Side-chain changes in an antibody against a phage coil-containing protein

The target is a coil-containing protein from unclassified Caudoviricetes: MTIAKALLNSNAEAIDLCEHLKAWDIPARLTVNVSGNPSRFVVFDSTNLTKAQHANIDAIHKPDYVRVCIEDVYFEEEVNQTP

The starting antibody Fv is: VH: QVQLVQSGAEVKKPGASVKVSCKASGYTFTYSYIHWVRQAPGQGLEWVGWISADRGTTFYAQKFRGRVTMTRDTSISTAYMELSRLRSDDTAVYYCARVDRGRRGLGDWFDPWGRGTLVTVSS VL: QAVLTQPPSVSGAPGQRVTISCTGSSSNIGFGLPVHWYQQLPGTAPKLLIYENNKRPSGVPDRFSGSKSGTSASLAITGLQAEDEADYYCQSEEYNTTDEVFGGGTQLTVL

A model of the two together, with the target as the first chain:
């Protein structure tokens, strides 16, 4: 299992990326900001993400990929947001 | 020049629906989110929700979930907001506003705004 | 019941400096989310005045400035002019709901 973590500049951008990945059946969730960072993070399972899909995500959403922490490898519903 | 041109004023009875349009020009429509914000007479600004112009992803304020539907038509660079089961306290000017997509800075700020669409709900 | 609290009104004489406060909480401004400001002239749509706490878009005079500290933000207007008479709104993002949130608005009167 390969996990990716992406930083987006706003809540709307993070939600949009997360819904895009979910539309391809890629497991994805929002996470909380690190202390003092106002941006949103998206964590997703990139194991089955094709090269073409990855390029599409990068072109459309322009995410900033960051280090994956041990806590990021588990998926659950976003506690502070109701879709 | 970047513009958002909104449809004209509407008068509705309680229980009806209204659909407001917002046509974008002067930029690539799919490189944006369109937000809707309303303002009741003599009151402040109230955020309704947003739609991704590219993907059609929507997100609504809790108060409007179940009554609001946002859509867009990329072939004519137009976003729509439909509000159903109208009540007298839905009387307001409804604005659309653009947020640039991507890494243009932290947070979402609205630039430009449409001129607004007055929706009056009265019996 | 705006999420962000602004004074309902402020006033100043031409040439003076006024400030407009915007007070949030730990779940918005205090969480580190940016604050933006809008000017709404009577009978018109809001216009972007300040973004990302303290940045001015092209065409906004440098007598408008913004700042943020702790859970609050402030808009300062120096060299006050008659055309500055308007309503002013702050806006930020709410961490808990992911909503966009506005202040209640401040009516600026130029005496």
């Amino acid at each position: 299992m390969t996990i990716a973590k992406a930083l987006l500049n706003s809540n709307a951008e993070a939600i949009d990326l997360c819904e895009h990945l979910k539309a391809w059946d890629i497991p994805a969730r929002l996470t909380v900001n690190v202390s003092g960072n106002p941006s949103r993070f998206v964590v997703f399972d990139s194991t089955n993400l094709t090269k073409a899909q990855h390029a599409n995500i990068d072109a459309i959403h322009k995410p900033d990929y960051v280090r994956v922490c041990i806590e990021d490898v588990y998926f659950e519903e976003e506690v502070n947001q109701t879709p | 020049q970047v513009q958002l041109v909104q449809s004209g004023a509407e008068v509705k009875k309680p229980g009806a629906s209204v659909k407001v349009s917002c046509k974008a020009s002067g930029y690539t429509f799919t490189y944006s989110y369109i937000h809707w914000v309303r303002q009741a007479p003599g009151q402040g600004l109230e955020w309704v929700g947003w739609i991704s112009a590219d993907r059609g992803t929507t997100f609504y304020a809790q108060k409007f979930r179940g009554r609001v539907t946002m859509t867009r038509d990329t072939s004519i660079s137009t976003a729509y907001m439909e509000l159903s089961r109208l009540r007298s306290d839905d009387t307001a000017v409804y604005y659309c506003a653009r947020v640039d997509r991507g890494r243009r800075g932290l947070g979402d700020w609205f630039d430009p705004w449409g001129r607004g669409t007055l929706v009056t709900v009265s019996s | 019941q705006a999420v962000l609290t602004q004074p309902p009104s402020v006033s100043g004489a031409p040439g003076q400096r006024v400030t407009i406060s915007c007070t949030g909480s730990s779940s918005n401004i205090g969480f580190g989310l940016p604050v933006h400001w809008y000017q709404q002239l009577p009978g018109t749509a809001p216009k972007l005045l300040i973004y990302e706490n303290n940045k001015r878009p092209s065409g906004v005079p440098d007598r408008f400035s913004g700042s943020k500290s702790g859970t609050s933000a402030s808009l300062a207007i120096t060299g006050l002019q008659a055309e500055d008479e308007a309503d002013y709104y702050c806006q930020s993002e709410e961490y808990n709901t992911t909503d966009e949130v506005f202040g209640g608005g401040t009516q600026l009167t130029v005496l």

The site centers on a helical face bearing N11, A12, E13, I15, D16 and H20, bordered by loop residues including N9, S10 and N37 to R40. Target residues have no prefix; antibody residues take H: (heavy) or L: (light), numbered sequentially along each chain. All structures here are modeled, so every binding effect is a prediction rather than a measurement. Each variant is built on the template, the best design so far.

The first change is L:T98L in CDR-L3, where threonine rests against N11 and I15. Benchmarked against the template, the variant ranks higher for predicted binding and replaces it. Leucine keeps both contacts, and L:E93 now also packs against N11. The larger nonpolar side chain probably suits I15 better.

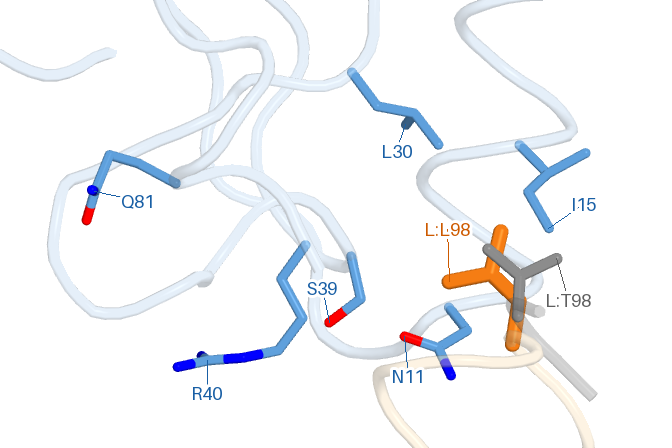
L:T98L near N11, I15 and R40, with the old side chain gray, the new one orange and target residues blue. Dashes in these pictures mark polar contacts in a single prediction; a bond that most other predictions lack is treated as absent in the text.

H:F59V replaces a CDR-H2 ring that lies against I15. Introduced into the template, it produces a large loss in predicted binding. No reliable complex emerges, perhaps because valine is too short to cover I15.

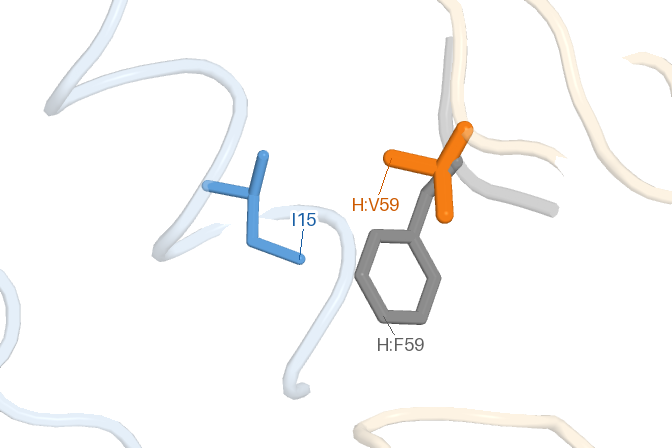
H:F59V beside I15.

The next variant combines H:S52D, H:G105S and L:E93M. H:S52 hydrogen-bonds to D16, H:G105 grazes N9, and L:E93 contacts S10 and bonds to the N11 backbone. Predicted binding worsens sharply. The antibody's placement becomes uncertain; repulsion between the new aspartate and D16 is plausible, but no change is isolated.

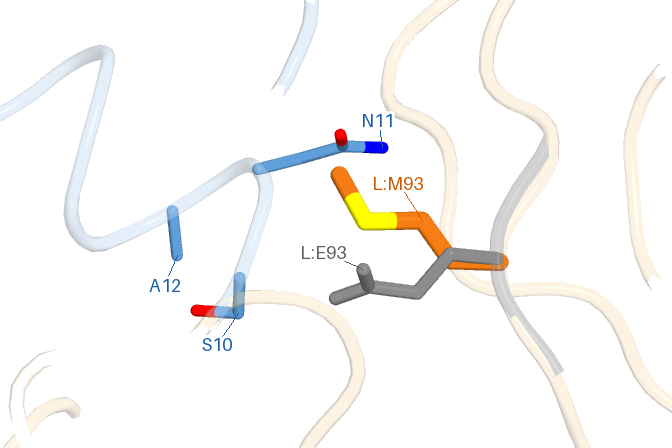
L:E93M, overlaid on the template pose, with S10, N11 and A12.

H:R55E and H:G107A alter an arginine that salt-bridges D16 and hydrogen-bonds to H20, and a CDR-H3 glycine whose backbone bonds to that of N9. Against the template, the pair is predicted to be much weaker. Docking is unresolved. Glutamate could repel D16, and alanine could crowd the close approach to N9.

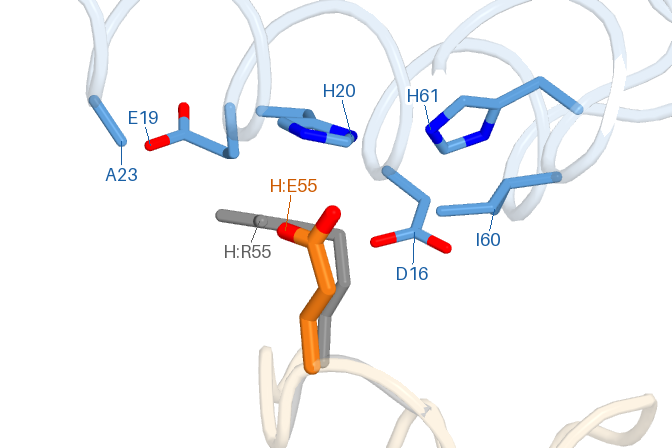
H:R55E, overlaid on the template pose, near D16, E19 and H20.

H:R55F, H:R101L and L:L98G replace two arginines paired with D16, which also touch H20 and I60 respectively, and the leucine on N11 and I15. This variant is likely to bind far less avidly than the template. It has no dependable pose, possibly because it sheds charge pairing and nonpolar contact together.

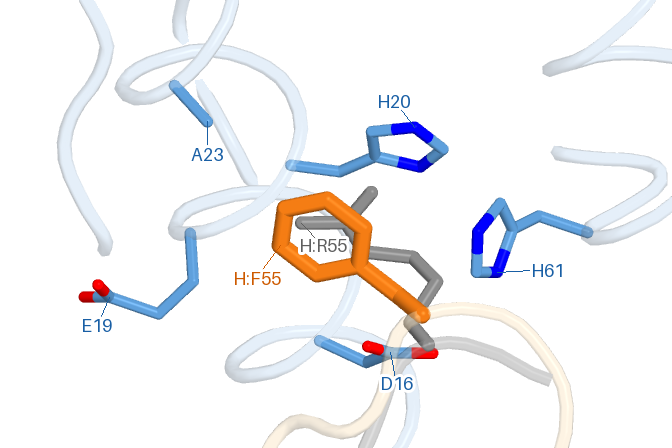
H:R55F near D16, E19 and H20.

In CDR-H1, H:Y33P removes a tyrosine that spans A12, E13 and D16 and hydrogen-bonds to D16. Compared with the template, it ranks far lower for computed binding. The model cannot place it confidently. Proline lacks both aromatic ring and hydroxyl, and may distort the backbone.

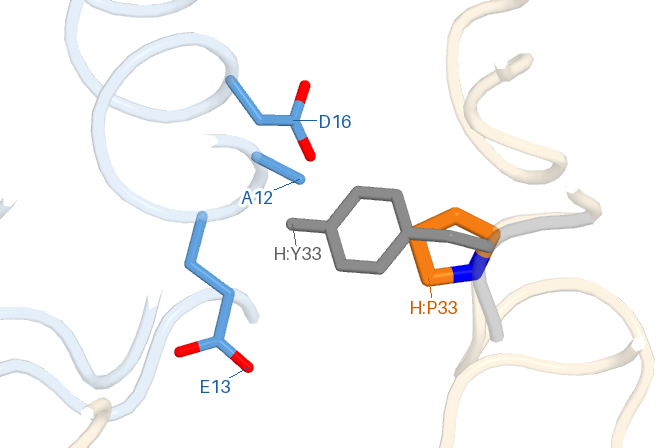
H:Y33P, overlaid on the template pose, with A12, E13 and D16.

H:R104E and H:G107S both lie in CDR-H3, where the arginine brushes N9, K62 and D64 and the glycine bonds to N9. Together they produce a loss in predicted binding. Glutamate finds no steady partner, serine only skims N9 and S10, and H:D108 stops packing on S10. The lost backbone bond may matter, although both substitutions tried at H:G107 come with another change.

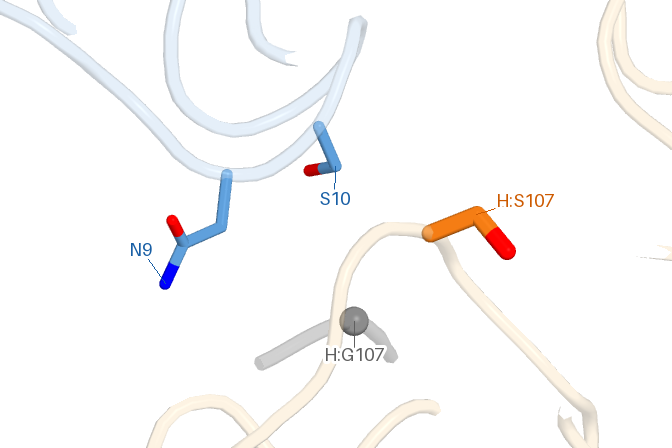
H:G107S beside N9 and S10.

H:Y31D and L:L33F change a CDR-H1 tyrosine without consistent target contact and a CDR-L1 leucine that just reaches R40. Predicted binding improves, and both enter the template. Phenylalanine packs against N11 and P38 while aspartate remains unengaged, and packing by H:D108 on S10 and L:E93 on N11 lapses. The ring may fill space between helix and loop, but its contribution cannot be separated from that of H:Y31D.

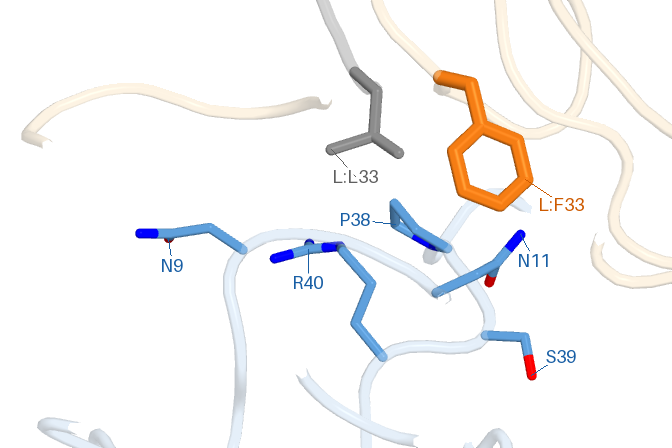
L:L33F near N11, P38 and R40.

L:P34Y changes the adjacent proline, which has no lasting target contact. Relative to the template, modeled binding is much weaker. Tyrosine gains no partner either. H:Y33 picks up A12, but the H:R103 salt bridge to E13 disappears, as does packing by H:L106 on N9 and L:F33 on N11. Proline probably helps position the surrounding loops.

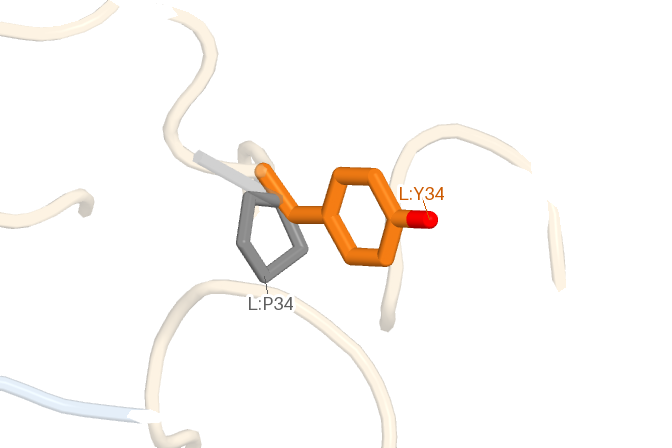
L:P34Y, with no target residue close enough to draw.

H:W50I replaces the CDR-H2 tryptophan covering A12 and I15. The variant is expected to bind much less avidly than the template. No convincing complex forms, suggesting that isoleucine cannot match the broad indole on this nonpolar patch.

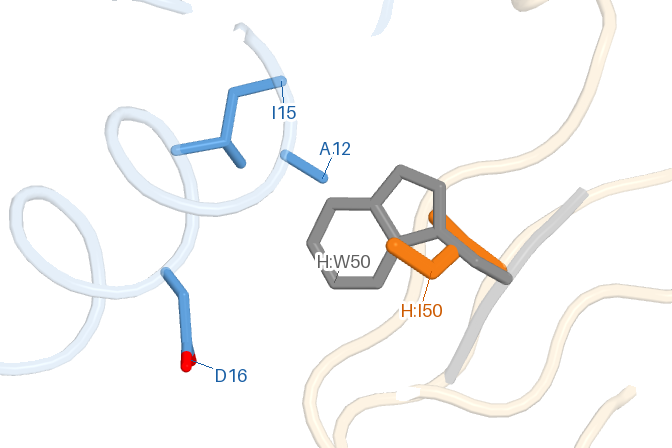
H:W50I, overlaid on the template pose, with A12, I15 and D16.

H:R55K and L:G32R alter the arginine bonded to H20 and a CDR-L1 glycine lightly touching P38. Set against the template, the variant ranks far lower for predicted binding. Its pose is uncertain. Lysine keeps the charge but may miss arginine's hydrogen-bonding geometry, or the new arginine may crowd P38.

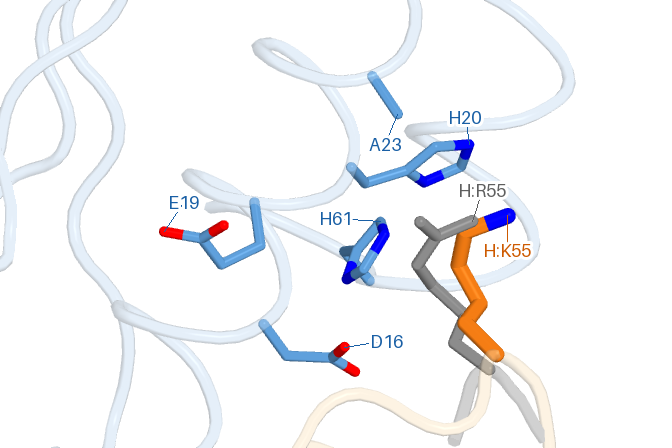
H:R55K near D16, E19 and H20.

H:D108N neutralizes a CDR-H3 aspartate that hydrogen-bonds to S10. Placed in the template, it produces a large computed loss in binding. Asparagine keeps that bond, yet H:R103 loses its salt bridge with E13. The negative charge may help organize this arginine-rich loop.

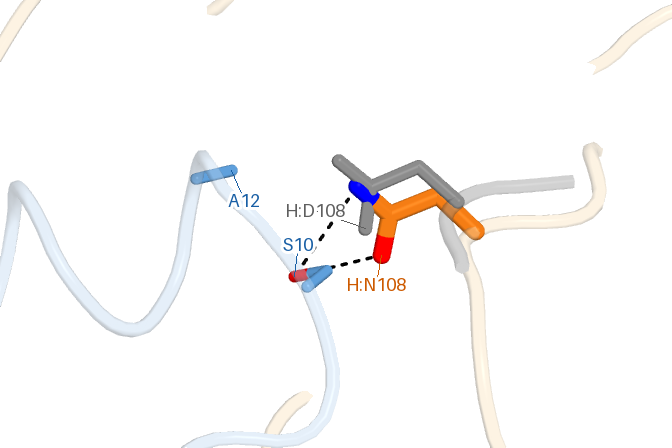
H:D108N beside S10 and A12.

H:F59L and H:R103S replace the ring on I15 and Q81 and the arginine paired with E13. Predicted binding worsens greatly. Leucine retains only Q81, and serine merely brushes N9 and E13. Uncovering I15 would fit the H:F59V result, though the missing salt bridge may contribute.

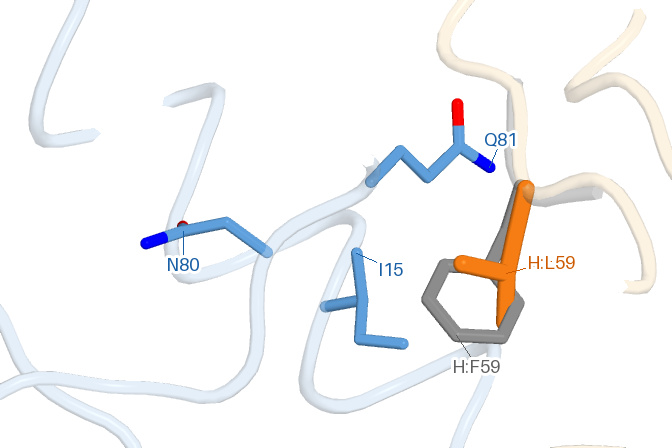
H:F59L near I15, N80 and Q81.

Another variant carries H:T58L, H:R101Q and L:F31W. The threonine grazes Q81, the arginine now only skims E13, D16 and I60, and the phenylalanine lies against V32, N37 and P38. Versus the template, predicted binding is stronger, and all three are kept. Leucine packs against P83 and glutamine hydrogen-bonds to D16, while tryptophan makes only light contact with N33. The H:G102 backbone gains a bond to E13 and L:Y95 gains one to N33, although the H:R103 salt bridge goes. The new contacts apparently outweigh the losses, but no single change can be credited.

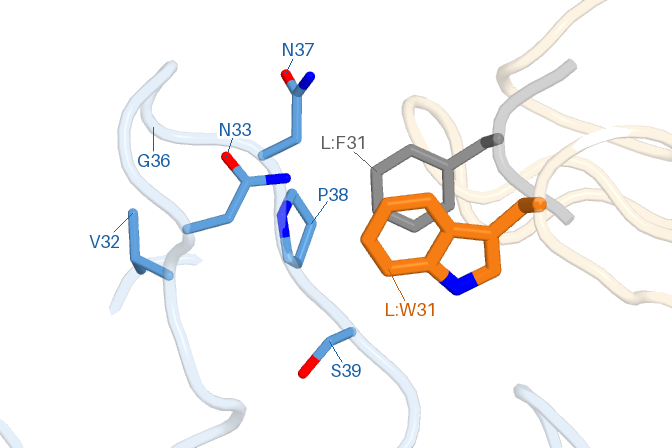
L:F31W near V32, N33, N37 and P38.

H:S52N and L:E93N replace a serine now barely reaching D16 and the glutamate that contacts S10 and the N11 backbone. This variant is likely to bind far less avidly than the template. No trustworthy pose results. Asparagine may be too bulky at the first position or too short at the second.

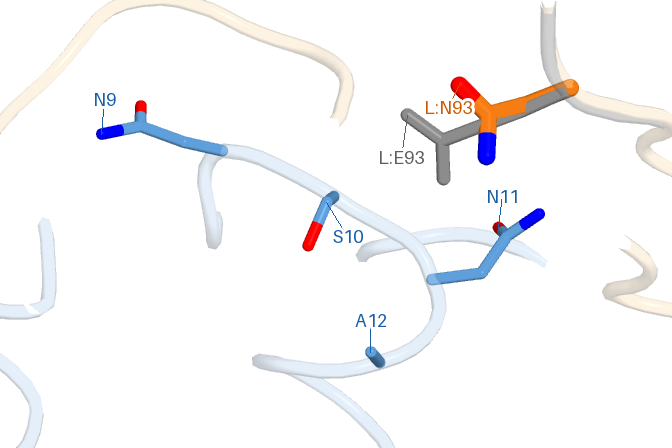
L:E93N, overlaid on the template pose, with N9, S10, N11 and A12.

The best design carries H:Y31D, H:T58L, H:R101Q, L:F31W, L:L33F and L:T98L. It has a confidently modeled interface and ranks far above the start for predicted binding: VH: QVQLVQSGAEVKKPGASVKVSCKASGYTFTDSYIHWVRQAPGQGLEWVGWISADRGTLFYAQKFRGRVTMTRDTSISTAYMELSRLRSDDTAVYYCARVDQGRRGLGDWFDPWGRGTLVTVSS VL: QAVLTQPPSVSGAPGQRVTISCTGSSSNIGWGFPVHWYQQLPGTAPKLLIYENNKRPSGVPDRFSGSKSGTSASLAITGLQAEDEADYYCQSEEYNTLDEVFGGGTQLTVL

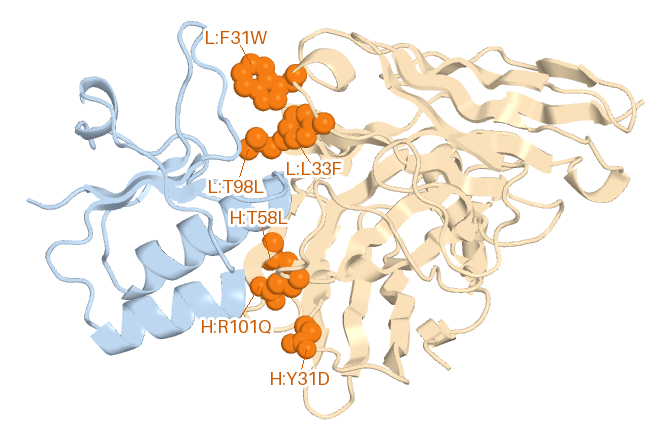
The final complex, with the target pale blue, the antibody pale orange and side chains differing from the start as orange spheres.

Against this target, the predictions favor aromatic cover of the helix: H:Y33 over E13 and D16, H:W50 over A12 and I15, and H:F59 on I15, joined by leucine at L:98. They favor hydrogen-bond donors around D16, namely H:Y33, H:T57 and H:Q101, and retention of H:D108 and L:P34, which probably support loop shape. On the less direct evidence of combined changes, they also favor a small H:S52, arginine at H:55 against H20, glycine at H:107 beside N9, glutamate at L:93 by the N11 backbone, and a ring at L:33. They argue against shrinking the helix-facing aromatics and, more tentatively, against placing acids beside D16 or adding side chains to the CDR-H3 glycines that approach N9.